Researcher: The target is deoxyuridine 5'-triphosphate nucleotidohydrolase: MKLLVEKTNEKAIIPFQAHEGDAGMDLFSVEEITLKPMERKLIHTGIKIQLPKDTEAQIRPRSGLALKHGITVLNTPGTIDEGYRGEIGIILINLGSEEFKVEEGMKIAQMVIKPTLTLKVEEVVELTETTRGENGFGSTGV

The starting design is an 87-residue minibinder: GGSEDSEEFEEELEGMSKEELREELEEAIKLLEEMQERFEKYREDFESNPNPSEEEREQFQEYAEAFLALKGQYLEFIQLLREALSR

The two are predicted to dock like this:
Amino acid sequence: MKLLVEKTNEKAIIPFQAHEGDAGMDLFSVEEITLKPMERKLIHTGIKIQLPKDTEAQIRPRSGLALKHGITVLNTPGTIDEGYRGEIGIILINLGSEEFKVEEGMKIAQMVIKPTLTLKVEEVVELTETTRGENGFGSTGV
Amino acid sequence: GGSEDSEEFEEELEGMSKEELREELEEAIKLLEEMQERFEKYREDFESNPNPSEEEREQFQEYAEAFLALKGQYLEFIQLLREALSR
């Protein structure tokens, strides 16, 4: 199974798994941009991807940026569908109290590849009953 | 993501002195408190508008969701730092 990557910018850095079995791959900025507190900005990665069949990519905040600077990722585009061939852009928001400078080549987010399911959705008049029902707890026998 | 990232994080924390851990804990708490205060001001400003536009409501929702997710990460990190300090 392969993730295919195309650079759209000579400064782009190809994602890789740092350790065998890592769930995520770092995504890198191709630009320098400053985020003031409460600002949101689109950061370009300079890459396009081709996902394996029956997978999606999820964009997640990078823990270091989140925990040291209050920088996180807005949930658009939080999911990259298998057929998407546009450049991957990361919308960062600065929830911290200080300006944050994104630098060229900086790790700005993580991408996790997840399997997807293809389902036929069918409307029914009534769902079948279960012992769990609408509870959320193990209240069997009550 | 998820639990795999937290495993790497715990390994890094094990290599830190108690002084370094304490400094990280204090900084994490300070930053969380500052973000909480900033979000509360934003929420108050939003709520003071009796007729927010659809765009304003969507933006507030996005910020609130982002802040709540980030707060959860901070609380988890603070927990890990406290556990490391008690070893």

How does it sit?

Modeller: All structures and binding outcomes here are computed predictions, not measurements. Binder helix 3 runs across the site: L70 rests against target A66, G70 and L95, Y74 and F77 meet target L67, Y63 lies against target M38, R40 and I93, and E62 pairs with target R40. Helix 2 covers target M38 and the L95 to S97 loop, while helix 1 adds F9 against target L67.

Researcher: The starting design is our template, the best so far. Its Q59, in helix 3, has no steady contact. Does Q59K outperform it?

Modeller: No, predicted binding is on par. Lysine only grazes target R40, offering little to another positive residue. The template stays.

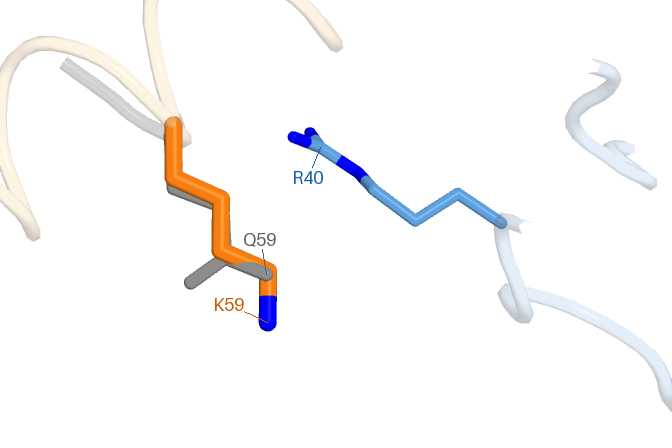
Q59K near target R40, with the old side chain gray, the new one orange and target residues blue. These views use one predicted model apiece and draw its polar contacts as dashes; some don't hold up in repeat predictions, and the text doesn't count them.

Researcher: D5 brushes target S63 and Q110, E62 forms a salt bridge with target R40, and F67 brushes target L95. Would D5E+E62N+F67L bind any differently?

Modeller: Yes, more weakly in the prediction. E5, N62 and L67 meet target S63, L74 and L95 respectively, but the salt bridge is gone, a plausible cause that this combination cannot isolate.

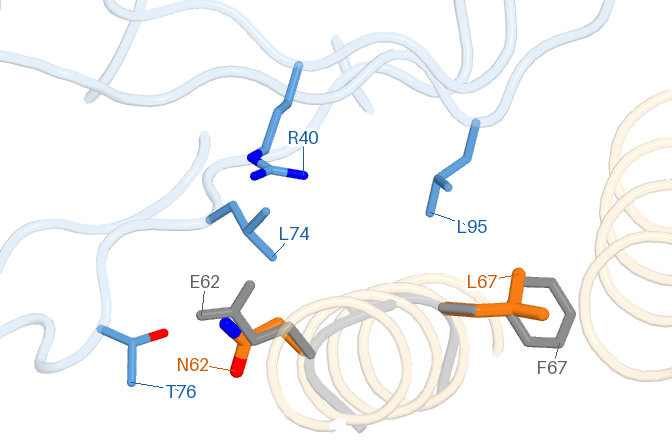
E62N and F67L with target R40, L74, T76 and L95.

Researcher: In helix 2, E24 grazes target K68 and R38 lies against target P37 and M38. L70 sits on target A66, G70 and L95. Is E24L+R38Q+L70H a stronger or weaker candidate?

Modeller: Far weaker, it seems, with no reliable placement to inspect. Polar histidine may suit leucine's nonpolar patch poorly, though the other changes could contribute.

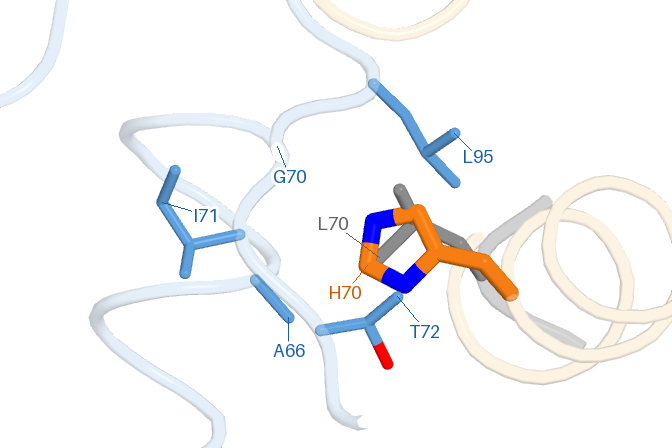
L70H with target A66, G70 and L95.

Researcher: Does E24I+R38M+E62Q disrupt association, given those residues' contacts with target K68, M38 and R40?

Modeller: Yes, predicted association weakens. I24 finds no steady partner, M38 lies along target M38, G96 and S97, and Q62 meets target L74. Binder D5 gains a salt bridge to target R62, but the one to target R40 is lost again, which may matter more.

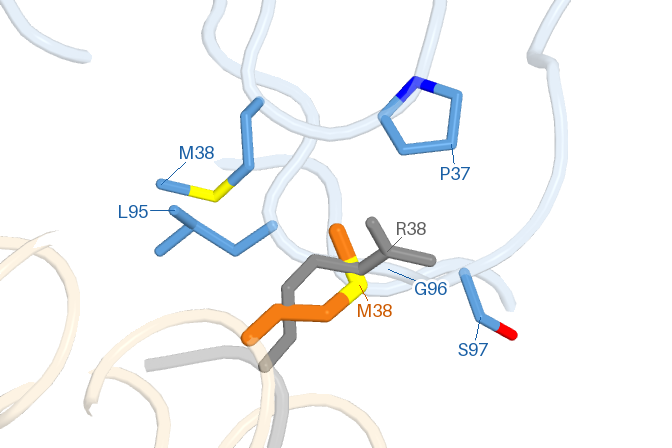
R38M with target P37, M38, G96 and S97.

Researcher: F9 leans on target L67. Is complex formation favoured or disfavoured by F9W?

Modeller: Neither, by the prediction. Tryptophan keeps that contact, reaches target K68 and hydrogen-bonds to target S63. The extra contacts bring no evident gain, so F9 stays.

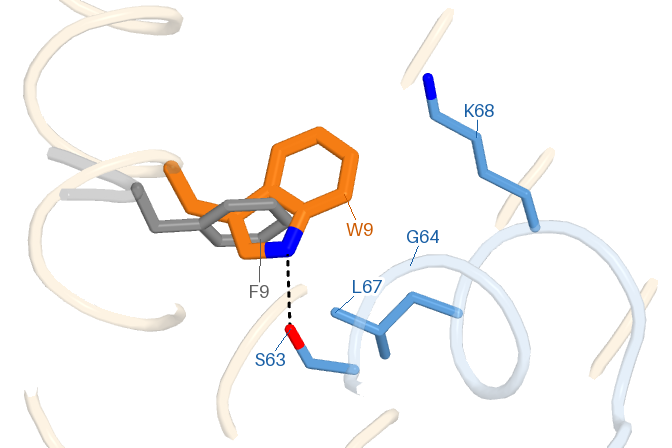
F9W with target S63, L67 and K68.

Researcher: E34 hydrogen-bonds to target S97, L70 covers the nonpolar patch, and F77 touches target L67. Does E34K+L70Q+F77V beat the template?

Modeller: No, it is predicted to do much worse, and its position on the target is uncertain. A polar residue at 70 and a smaller one at 77 probably erode hydrophobic packing.

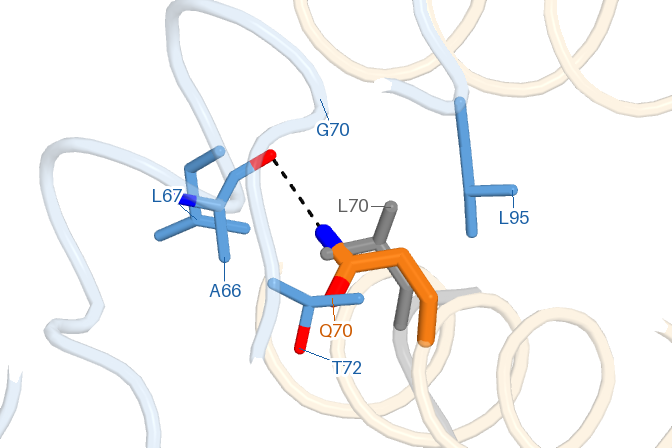
L70Q with target A66, G70 and L95.

Researcher: D5 only skims target S63 and Q110. Would D5T make a difference?

Modeller: Essentially none is predicted. Threonine has no steady contact, suggesting the aspartate contributes little. The template is unchanged.

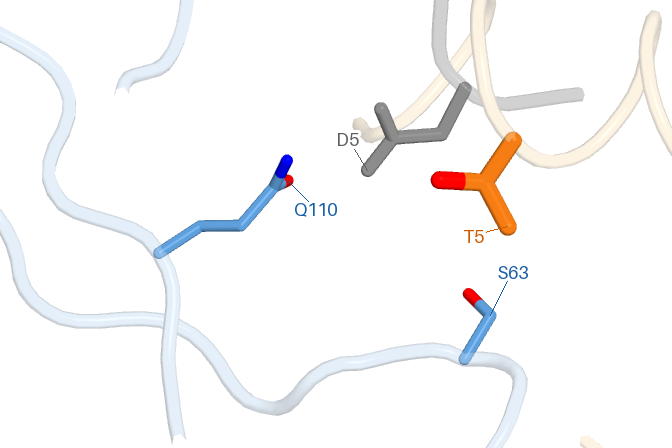
D5T near target S63 and Q110.

Researcher: R38 rests on target P37 and M38. Is R38N stronger or weaker?

Modeller: Stronger, the prediction suggests. Asparagine hydrogen-bonds to target S97 and the backbone of target L95 and G96, although binder E34 loses its own bond to that serine. The short amide seems well matched to the loop's exposed polar groups. This becomes the template.

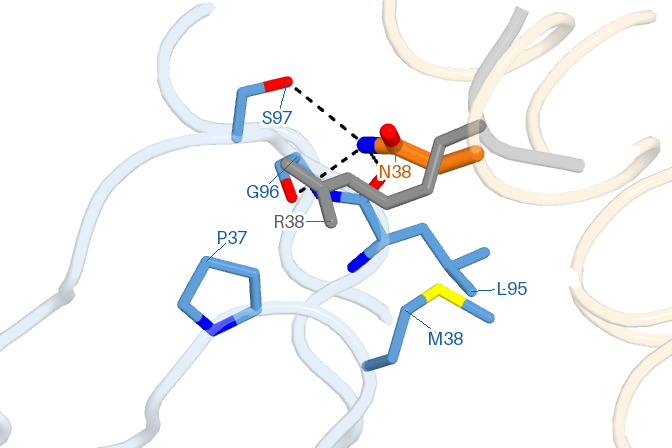
R38N with target M38, L95, G96 and S97.

Researcher: Here F9 touches target S63 and L67, L70 also reaches target T72, and Q73 skims the area around target A66. Does F9E+L70F+Q73M disrupt association?

Modeller: Yes, severely in the model. E9 still meets target L67, F70 keeps the patch except for target T72, and M73 grazes target A66. Binder Y74 loses its hold on that alanine, so the bulkier ring may displace its neighbours.

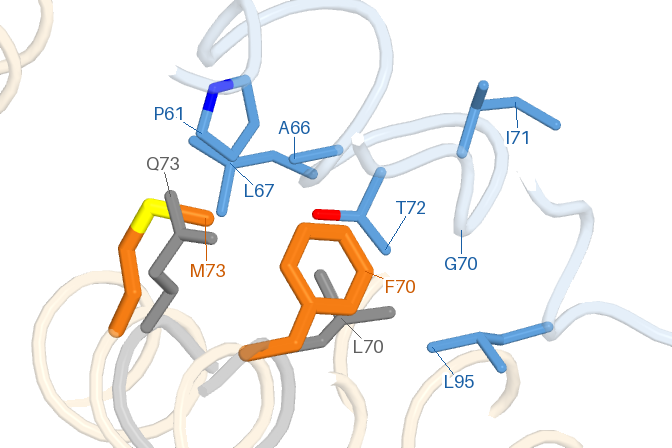
L70F and Q73M with target A66, G70, T72 and L95.

Researcher: E12, in helix 1, pairs with target K68, L70 occupies its patch, and Y74 hydrogen-bonds to the backbone of target A66 and L67. Is binding favoured by E12M+L70Y+Y74I?

Modeller: It is predicted to be heavily disfavoured. M12 and I74 touch target L67 without those polar bonds, and Y70 retains only target A66. Tyrosine may not fit where leucine does.

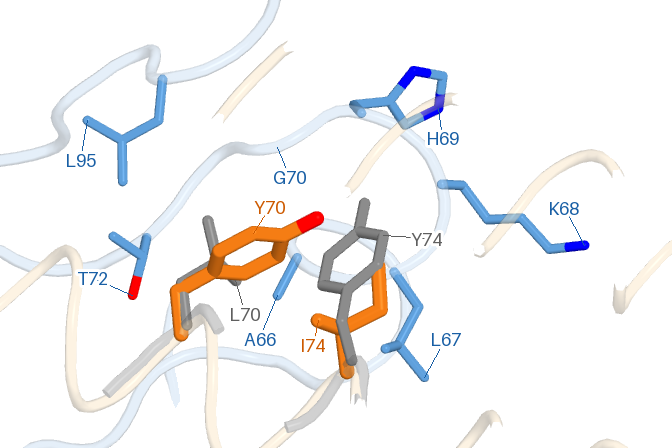
L70Y and Y74I with target A66, L67, G70 and L95.

Researcher: M35 touches target L95, Y63 lies against target M38, R40 and I93, and Q73 skims target A66. Does M35Q+Y63K+Q73H outperform the template?

Modeller: No, the prediction is far poorer and gives no dependable binding arrangement. Lysine might be repelled by target R40, and glutamine might suit target L95 poorly.

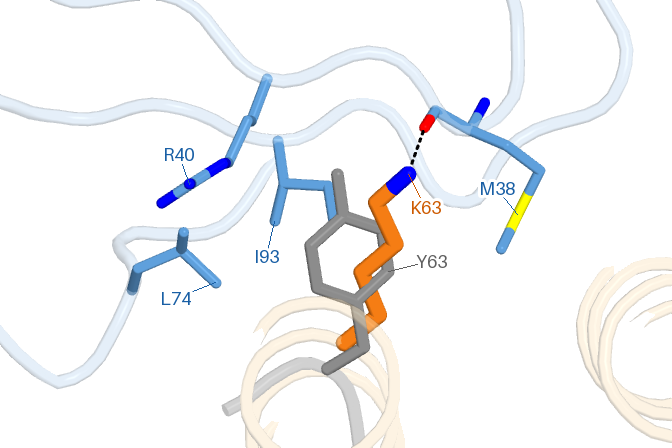
Y63K with target M38, R40 and I93.

Researcher: E8, in helix 1, has no steady partner. Would E8R bind differently?

Modeller: Not appreciably, in the model. Arginine just brushes target Q110, so this position seems peripheral. E8 stays.

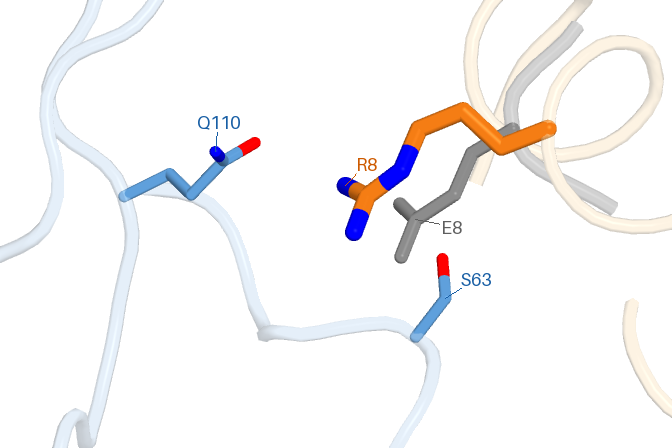
E8R near target S63 and Q110.

Researcher: E4 touches target A23 and pairs with target R60, E8 is free, and L70 sits against target G70 and its neighbours. Is E4K+E8Q+L70W stronger or weaker?

Modeller: Much weaker, it appears, with no trustworthy pose. Tryptophan may be too large for the patch, and lysine cannot replace an acid's salt bridge to arginine.

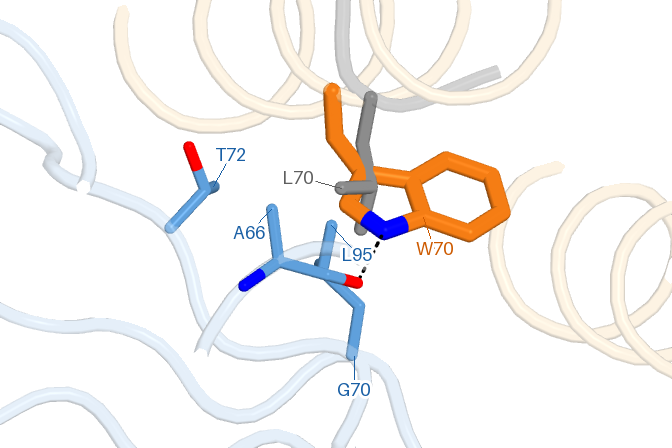
L70W with target A66, G70, T72 and L95.

Researcher: E34 now grazes target S97, A69 in helix 3 has no steady contact, and F77 meets target L67. Does E34S+A69I+F77E disrupt association?

Modeller: Yes, the predicted loss is large. S34 and I69 add no contacts, while E77 puts a charge against target L67, probably a poor match. Binder F9 also loses its contacts, and N38 its bond to target S97.

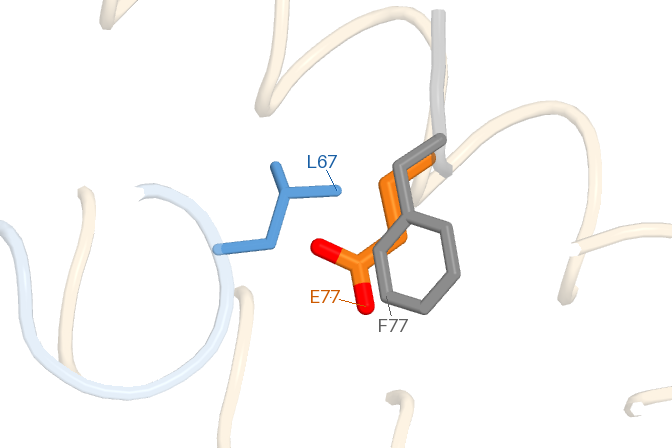
F77E beside target L67.

Researcher: F9 touches target S63 and L67, M35 target L95, and F77 target L67. Is complex formation favoured by F9L+M35V+F77Y?

Modeller: It is, in the prediction. L9 has no steady contact, V35 still meets target L95, and Y77 keeps target L67 while hydrogen-bonding to target K68. Adding a hydroxyl without losing the ring may help, but the credit cannot be divided. All three enter the template.

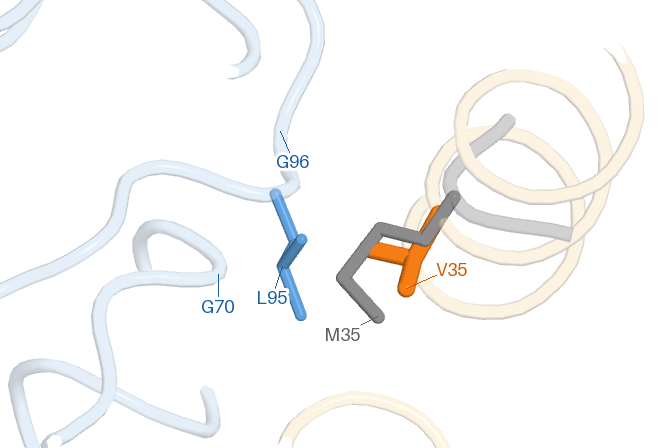
M35V with target G70, L95 and G96.

Researcher: D5 now has no steady contact. Does D5E do better?

Modeller: No, predicted performance is level. The longer acid hydrogen-bonds to target S63 without apparent benefit, so D5 remains.

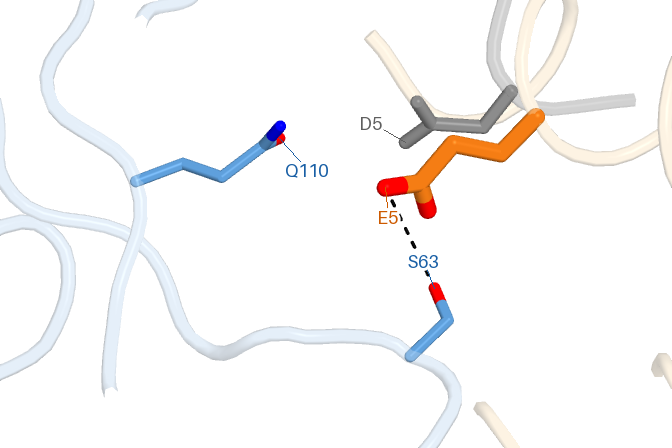
D5E with target S63 and Q110.

Researcher: Y63 lies against target M38, R40, L74 and I93, Q73 skims target A66 and its neighbours, and Y74 bonds to the backbone of target A66 and L67. Would Y63T+Q73E+Y74L bind differently?

Modeller: Yes, more strongly by the prediction. T63 hydrogen-bonds to target R40 and keeps target I93, E73 remains marginal, and L74 touches target L67 without the backbone bonds. Binder L31 gains target H69 and G70, and the Q59 backbone bonds to target R40. Smaller side chains may let the helices settle closer. These changes are kept together.

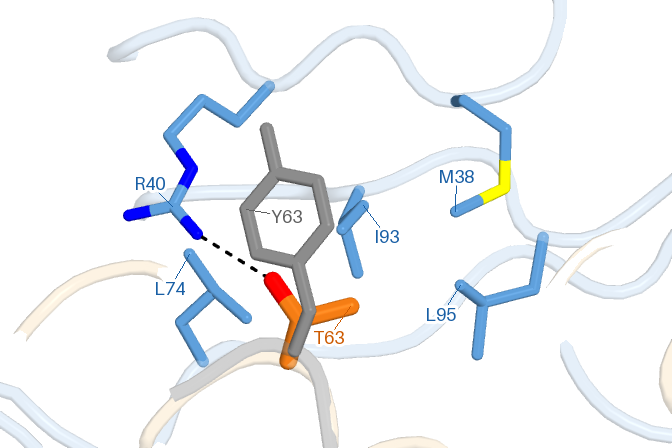
Y63T with target M38, R40 and I93.

Researcher: Which design is best overall?

Modeller: That one, carrying F9L+M35V+R38N+Y63T+Q73E+Y74L+F77Y: GGSEDSEELEEELEGMSKEELREELEEAIKLLEEVQENFEKYREDFESNPNPSEEEREQFQETAEAFLALKGELLEYIQLLREALSR

It is predicted to bind far better than the start, with a confidently modelled interface. In this complex, binder L9 touches target L67 and binder E24 pairs with target K68, while Y77 shows no bond to that lysine.

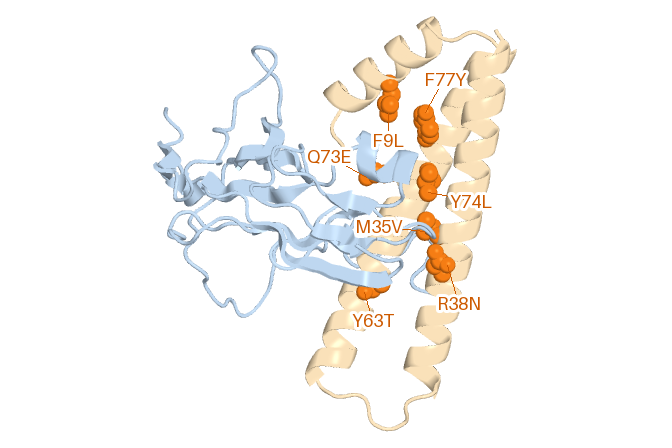
The final complex, with the target pale blue, the binder pale orange and changed side chains as orange spheres.

Researcher: What does this target want from a binder?

Modeller: The predictions favour leucine at binder position 70, against target A66, G70 and L95, with nonpolar packing from L31, L74 and Y77 around target L67 and from V35 on target L95. Asparagine at 38, bonding to the target's L95 to S97 loop, is the only gain traced to a single change. Target R40 appears best served by an acid at 62, with threonine at 63 alongside.

They argue against polar or aromatic residues at 70, neutral amides at 62, lysine at 63 and glutamate at 77, though each appears only alongside other changes. Single changes at binder positions 5, 8, 9 and 59 make little predicted difference, even when they add contacts.